Student: The site on this target has an aspartate in a loop, right beside a patch of leucines and methionines. The protein is cytochrome b-c1 complex subunit 7 from Malpighiales, and its sequence is: MASFLQSLVDPRKNWLAKQHMKTLSSRLSRYGLRYDDLYDPYYELDIKEALNRLPREIVDARNQRLKRAMDLSMKHEYLPDDLQAMQTPFRSYLQEMLALLKSGN

The starting design, a 76-residue minibinder, is: SEEDYEREAEHLFFRAGIRRLRGLVTGDVEAFRRGESFAGQALDLVRNRVSNKNLRKLKEKIEKDVVGERKYYESQ

Here is the predicted structure of the unmutated complex.
């Protein structure tokens, strides 16, 4: 087990973290997903409340990305390469709201 | 009512999809298996309720997912 502090001083751990993020980015892009899409609102109350507070257009876009990804997965397909390149898998829409809810605000 | 069963089955199946996608993307086996459980629950709600087109389509989608998605996951 490497602690957060060991990650800061161990170049192999930093390199491995960067490779993990590249792999995750690629896998998210294959399905047209953002990382924030993968939170289950029925497992965590803060996620459900955050989605309730977000603008409707953001929630609708999340649901459409999820529906497309589910269809791709069921067909055992990925997005075309040009669409994969257009994805922004780590562009957050949920993290600021989650931070607000955890601060009690 | 048939509308209540349809709504709950769609809810469970959507939730199954989120968990399955998490498993596929992150390699989280427990998330994938939880998604399989939700898909099974959704199928149980609609298995014998094929009286309208929407329920038939939903049942077929869930059955395809239940049959094929473990094999697909293991190939990734």
């Amino acid at each position: 087990m490497a602690s957060f502090l060991q990650s800061l001083v161990d170049p192999r751990k930093n390199w491995l973290a960067k490779q993990h993020m590249k792999t995750l980015s690629s896998r998210l892009s294959r399905y047209g997903l953002r990382y924030d899409d993968l939170y289950d609102p029925y497992y965590e109350l803060d996620i459900k409340e955050a989605l309730n507070r977000l603008p409707r257009e953001i929630v609708d876009a999340r649901n459409q990305r999820l529906k497309r990804a589910m269809d791709l997965s069921m067909k055992h397909e990925y997005l075309p390469d040009d669409l994969q390149a257009m994805q922004t898998p780590f562009r957050s829409y949920l993290q600021e709201m989650l931070a607000l809810l955890k601060s009690g605000n | 009512s048939e509308e209540d069963y349809e709504r709950e089955a769609e809810h469970l199946f959507f939730r199954a999809g989120i968990r399955r996608l998490r498993g596929l993307v992150t390699g989280d086996v427990e998330a994938f298996r939880r998604g399989e459980s939700f898909a099974g629950q959704a199928l149980d709600l609609v298995r014998n309720r094929v009286s309208n087109k929407n329920l038939r389509k939903l049942k077929e989608k869930i059955e395809k997912d239940v049959v094929g998605e473990r094999k697909y996951y293991e190939s990734q």

How does the binder meet that aspartate and its surroundings?

Tutor: The aspartate is target D40, and it forms salt bridges with R15 and R19 of binder helix 1. The same helix lays F13, F14, I18, L21 and V25 across a surface that includes target L33, L38, L66, M70 and M74, while helix 3 adds hydrogen bonds to target Y31 and S73. However believable they look, all structures and binding effects here are computed, not measured. Each variant is compared with its parent, the best design so far.

Student: Binder L21, in helix 1, rests against target L33 and A69. What does L21->W do?

Tutor: Predicted affinity falls sharply, and the variant has no reliable bound pose. The likely reason is size: a space that suits leucine may not admit a rigid indole.

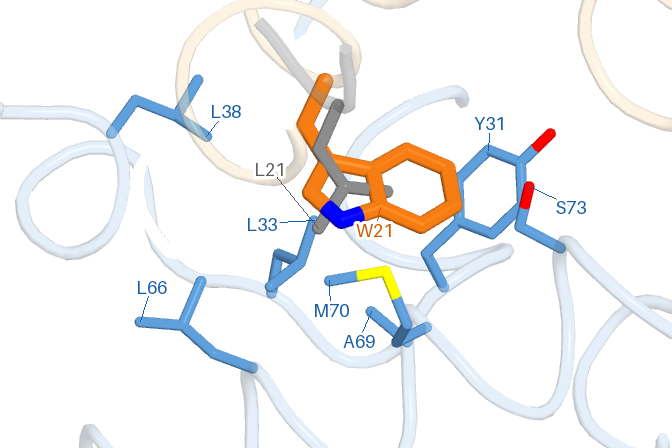
L21->W near target L33 and A69, with the old side chain gray, the new one orange and target residues blue. In every panel, a dashed line is a polar contact in that particular model; the text counts only contacts that most of the models share.

Student: Binder H11, earlier in that helix, only grazes target Y42. What about H11->M?

Tutor: It ranks about the same. Methionine settles against Y42, but binder K61 loses its contact with target M74. An added contact need not bring a net gain, and the parent stays.

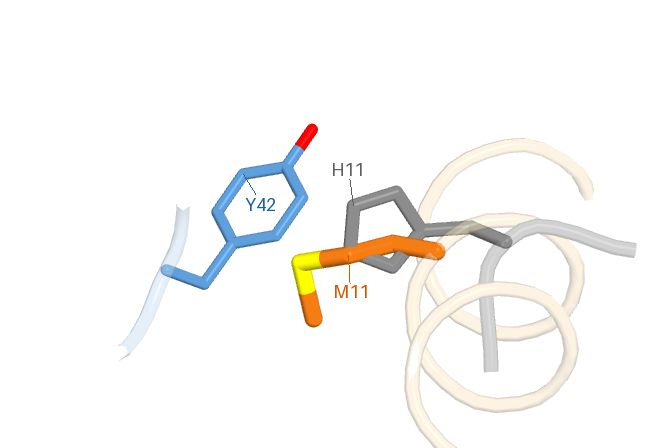
H11->M beside target Y42.

Student: Suppose H11->Q, F14->E and L21->P come together. Besides the contacts we have covered, binder F14 lies on target L66 and M70.

Tutor: That combination is computed to be highly unfavorable, with no dependable pose. Proline probably disrupts helix 1, and glutamate would put a charge against a nonpolar surface, but the three effects cannot be separated.

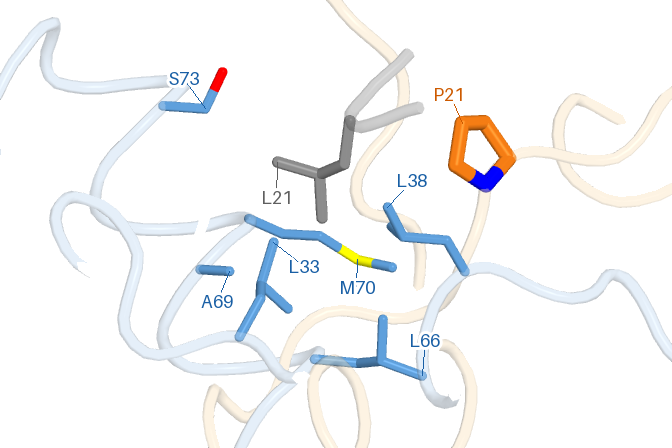
L21->P near target L33 and A69, with the variant laid onto the parent's pose.

Student: How about I18->R, R19->H and R20->K, all in helix 1? I18 touches target L38 and L66, R19 pairs with target D40 and leans on Y43, and R20 has no steady partner.

Tutor: Predicted affinity barely moves, so the set is not kept. R18 still touches L38 and L66 and forms a salt bridge with D40, though it sits near the like charge of target R62. H19 hydrogen-bonds to D40, K20 stays unengaged, and helix 3 loses its bonds to target S73 and Y31. Gains and losses may be cancelling.

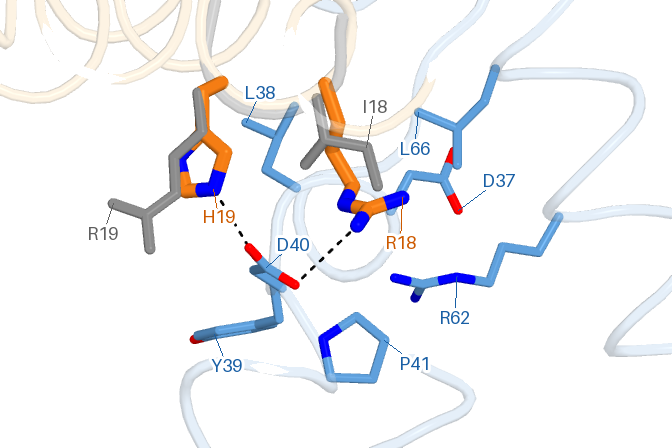
I18->R and R19->H near target L38, D40, R62 and L66.

Student: And I18->W alone, at that same spot against target L38 and L66?

Tutor: This variant ranks worse. Tryptophan keeps both contacts and reaches target M70, but binder F14 comes off L66 and binder R22 loses its hydrogen bond to the L38 backbone. The large ring seems to fit at its neighbors' expense.

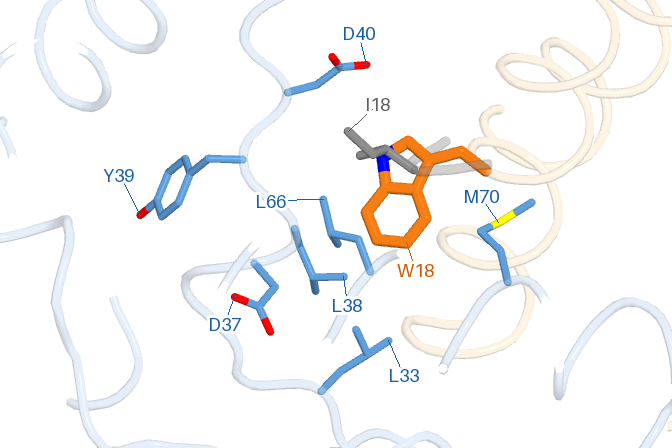
I18->W among target L38, L66 and M70.

Student: What if R19->H comes by itself, replacing the arginine that pairs with target D40 and touches Y43?

Tutor: Predicted affinity rises, and this becomes the parent. Histidine touches both residues, with a hydrogen bond to D40 in place of the salt bridge, and binder R34 now meets Y43. Since binder R15 already offers D40 a positive charge, a compact polar partner may suit it better than another arginine.

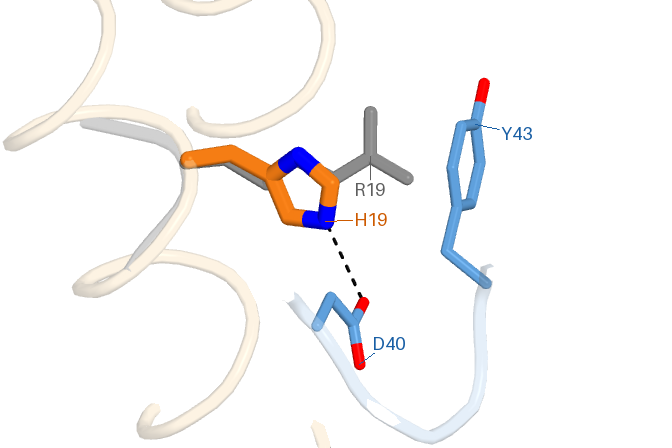
R19->H beside target D40 and Y43.

Student: Binder G17, in helix 1, scarcely reaches target M70. How does G17->F fare?

Tutor: It ranks far worse. The ring contacts target M70, S73 and M74, yet binder E69, Y72 and Q76 lose their hydrogen bonds to target S73, Y31 and Y78. Glycine probably leaves room for a close approach that the ring obstructs.

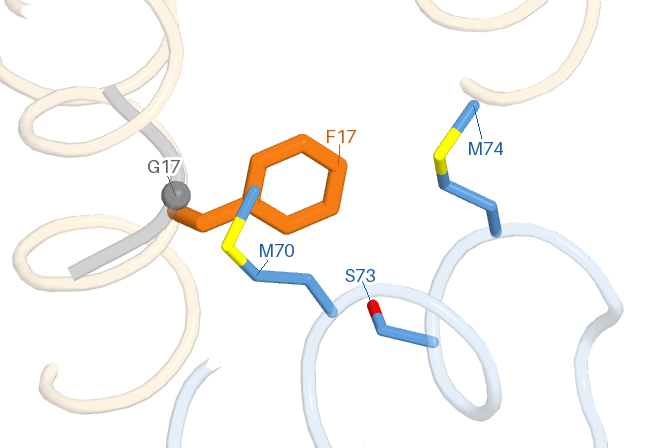
G17->F beside target M70, S73 and M74.

Student: F14->Y adds a hydroxyl to the ring lying on target L66 and M70. Does that matter?

Tutor: Yes, it is computed to be unfavorable. Tyrosine keeps L66 but trades M70 for target P41 and Y42, while binder R34, E69 and Y72 lose contacts. The hydroxyl may resist burial and draw the ring out of its nonpolar seat.

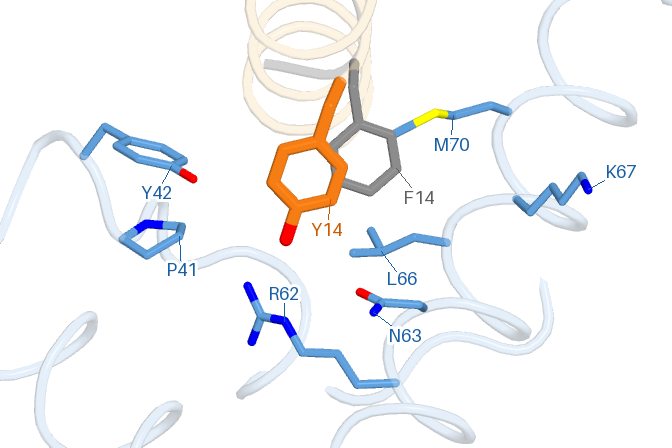
F14->Y among target P41, Y42, L66 and M70.

Student: Now take F14->D at that position, with D65->I and Y72->D in helix 3. D65 brushes target M74, while Y72 hydrogen-bonds to target Y31 and rests on H76.

Tutor: Predicted affinity falls. D14 has no steady contact and D72 hardly reaches H76, although I65 lies against target M70 and M74, and binder H11 and R20 gain hydrogen bonds. Losing the aromatic rings plausibly outweighs those gains, but no single substitution can be blamed.

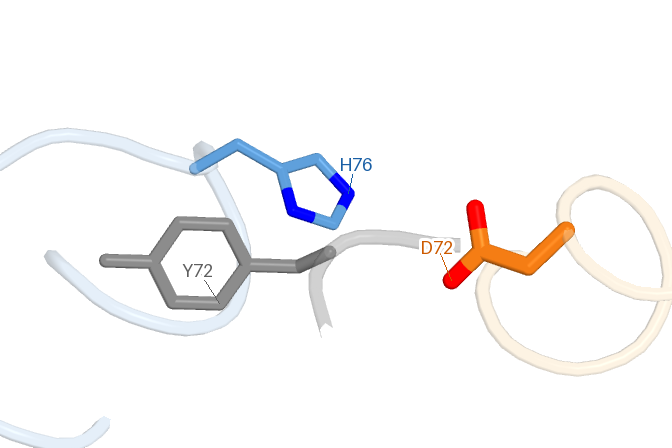
Y72->D near target H76, with the parent laid onto the variant's pose.

Student: Binder K59, in helix 3, makes no lasting contact with the target. What happens with K59->V?

Tutor: It ranks better and is carried forward with H19. Valine does not engage the target either. Elsewhere, binder R20 now hydrogen-bonds to the side chain and backbone of target S73, while binder E69 and Y72 lose their bonds to S73 and target Y31. The helices may settle differently, but the contacts give no direct explanation.

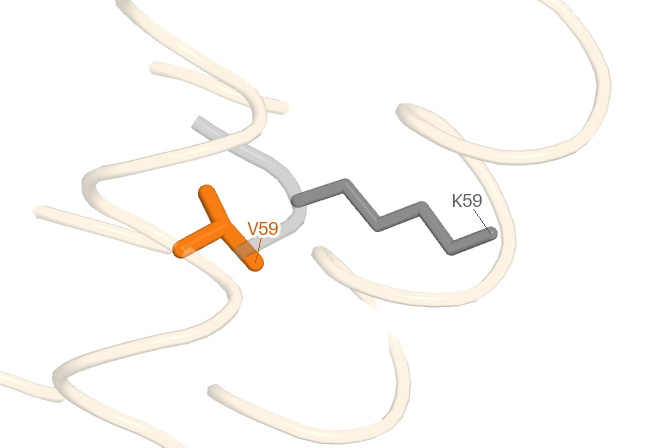
K59->V, with the parent laid onto the variant's pose and no target residue close enough to draw.

Student: Binder N54, also in helix 3, likewise lacks a target partner. What of N54->R?

Tutor: The substitution is computed to be neutral and is not kept. Arginine finds no partner either, and the interface contacts stay as they are.

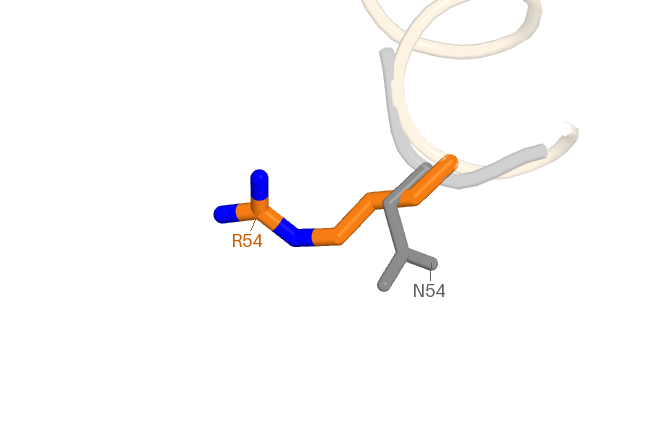
N54->R, with no target residue close enough to draw.

Student: In this parent, R34 of helix 2 both touches and hydrogen-bonds to target Y43. What does R34->K do?

Tutor: The ranking hardly changes, so R34 stays. Lysine only skims Y43, which suggests that the arginine's contact contributes little.

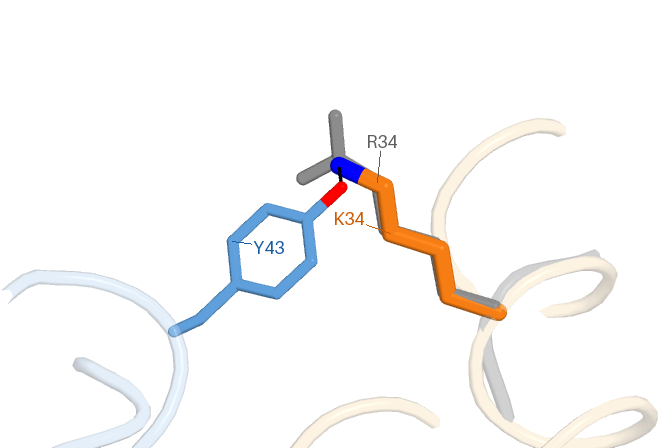
R34->K beside target Y43.

Student: Consider R20->E, L21->G and L24->I in helix 1. R20 bonds to target S73, L21 sits on target L33 and A69, and binder L24 touches target Y31.

Tutor: There is a large fall in predicted affinity, and no trustworthy pose emerges. Glycine removes the leucine's packing and can loosen a helix, which would fit the other results at position 21. The substitutions at 20 and 24 could also contribute.

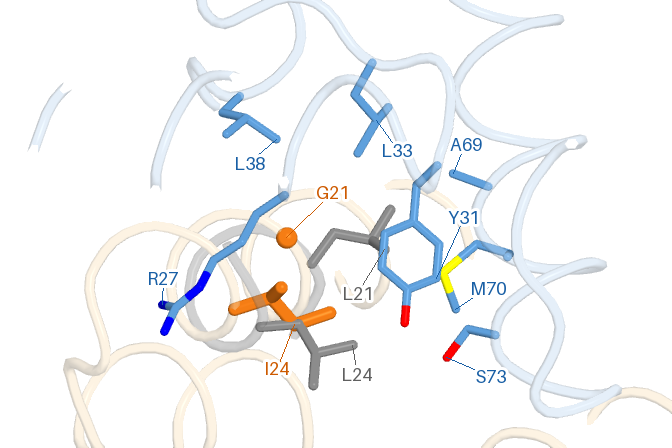
L21->G and L24->I near target Y31, L33 and A69.

Student: Binder H11 now rests on target Y42. How does H11->R compare?

Tutor: It ranks level with the parent, which is retained. Arginine lies against Y42 too. Given the methionine result, this position appears to accept quite different side chains.

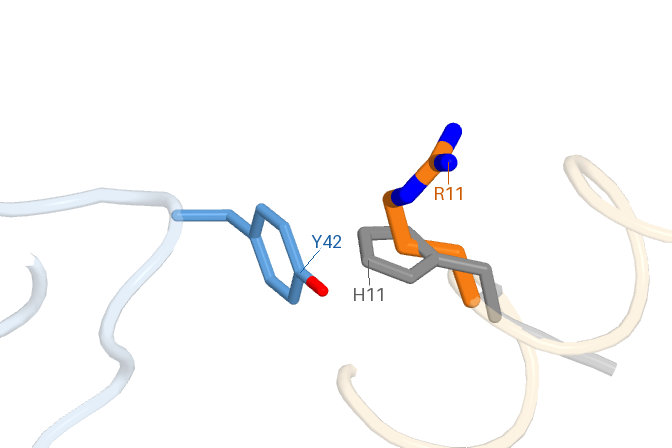
H11->R beside target Y42.

Student: Binder G27, in a loop, is just within reach of target R27. What about G27->D?

Tutor: Predicted affinity is essentially unchanged, and glycine stays. Aspartate forms a salt bridge with R27, while binder V25 loses touch with target L24. A salt bridge at the rim may barely repay the cost of taking water from its charges.

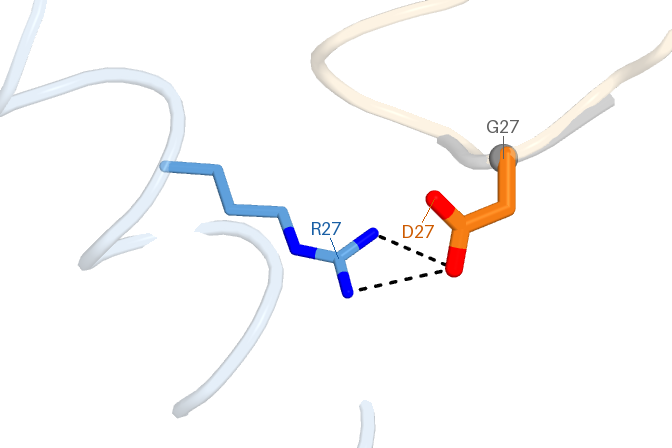
G27->D beside target R27.

Student: What about R15->D, V25->W and L58->Y? R15 pairs with target D40 and touches Y42. V25 nestles among target L24, R27, L28 and L38, with a backbone hydrogen bond to R27, and L58 in helix 3 grazes target M74.

Tutor: The variant ranks far worse and cannot be placed on the target with confidence. Aspartate may repel D40, and tryptophan may overfill the valine's niche, though neither is tested alone.

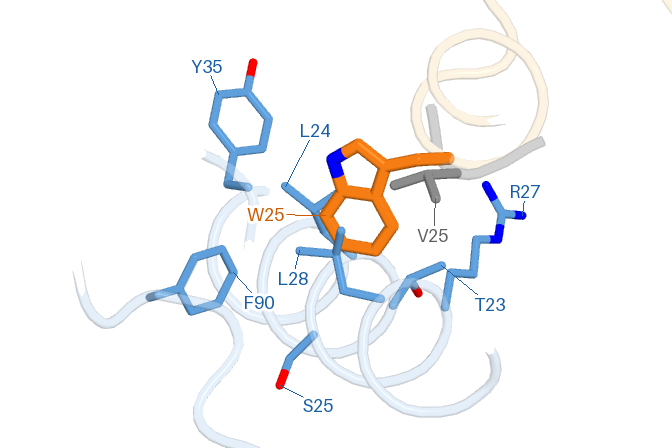
V25->W near target L24, R27 and L28, with the variant laid onto the parent's pose.

Student: And G35->A and F38->L in helix 2, with E63->F in helix 3? Binder F38 brushes target D40, and the other two have no steady target contact.

Tutor: Together they are computed to be favorable, and all three are kept. Binder L38 still only brushes D40, and A35 and F63 stay unengaged, so contacts do not explain the gain. Alanine favors a helix more than glycine does, and the binder's own packing may improve, but the credit belongs to the set.

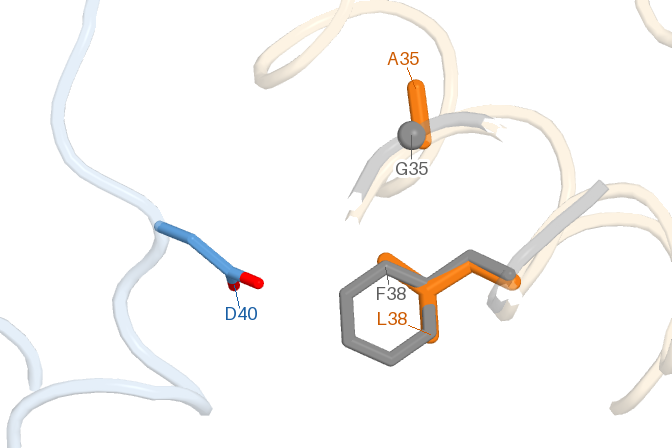
F38->L and G35->A, with target D40.

Student: Which design is best overall?

Tutor: That last variant, which carries R19->H, G35->A, F38->L, K59->V and E63->F and ranks far better than the start. Its sequence is: SEEDYEREAEHLFFRAGIHRLRGLVTGDVEAFRRAESLAGQALDLVRNRVSNKNLRKLVEKIFKDVVGERKYYESQ

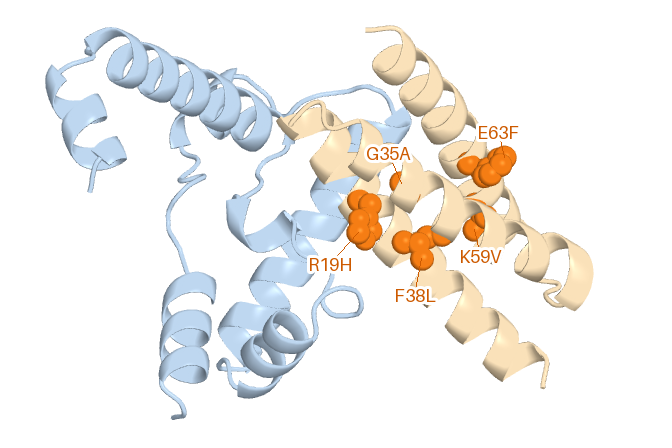
The whole final complex, with the target pale blue, the binder pale orange and side chains that differ from the start as orange spheres.

Student: So what does this target want from a binder?

Tutor: The predictions favor a helix with closely fitted nonpolar side chains: F13 on target M74, F14 on L66 and M70, I18 on L38 and L66, and L21 on L33 and A69. Further along, binder L24 meets target Y31, and V25 fits among the target's leucines. Position 17 seems best left small.

Around that strip they favor polar partners: a positive R15 and a hydrogen-bonding H19 for target D40, R20 for target S73, and R22 for the backbone of target L38. Binder positions 11, 27, 34 and 54 tolerate the single substitutions tried, and some gains come from positions in helices 2 and 3 with little or no target contact.

They disfavor large rings at binder positions 17, 18 and 21, and a hydroxyl on F14. On the weaker evidence of combined substitutions, they also argue against acids at 14 and 15, proline or glycine at 21, and tryptophan at 25.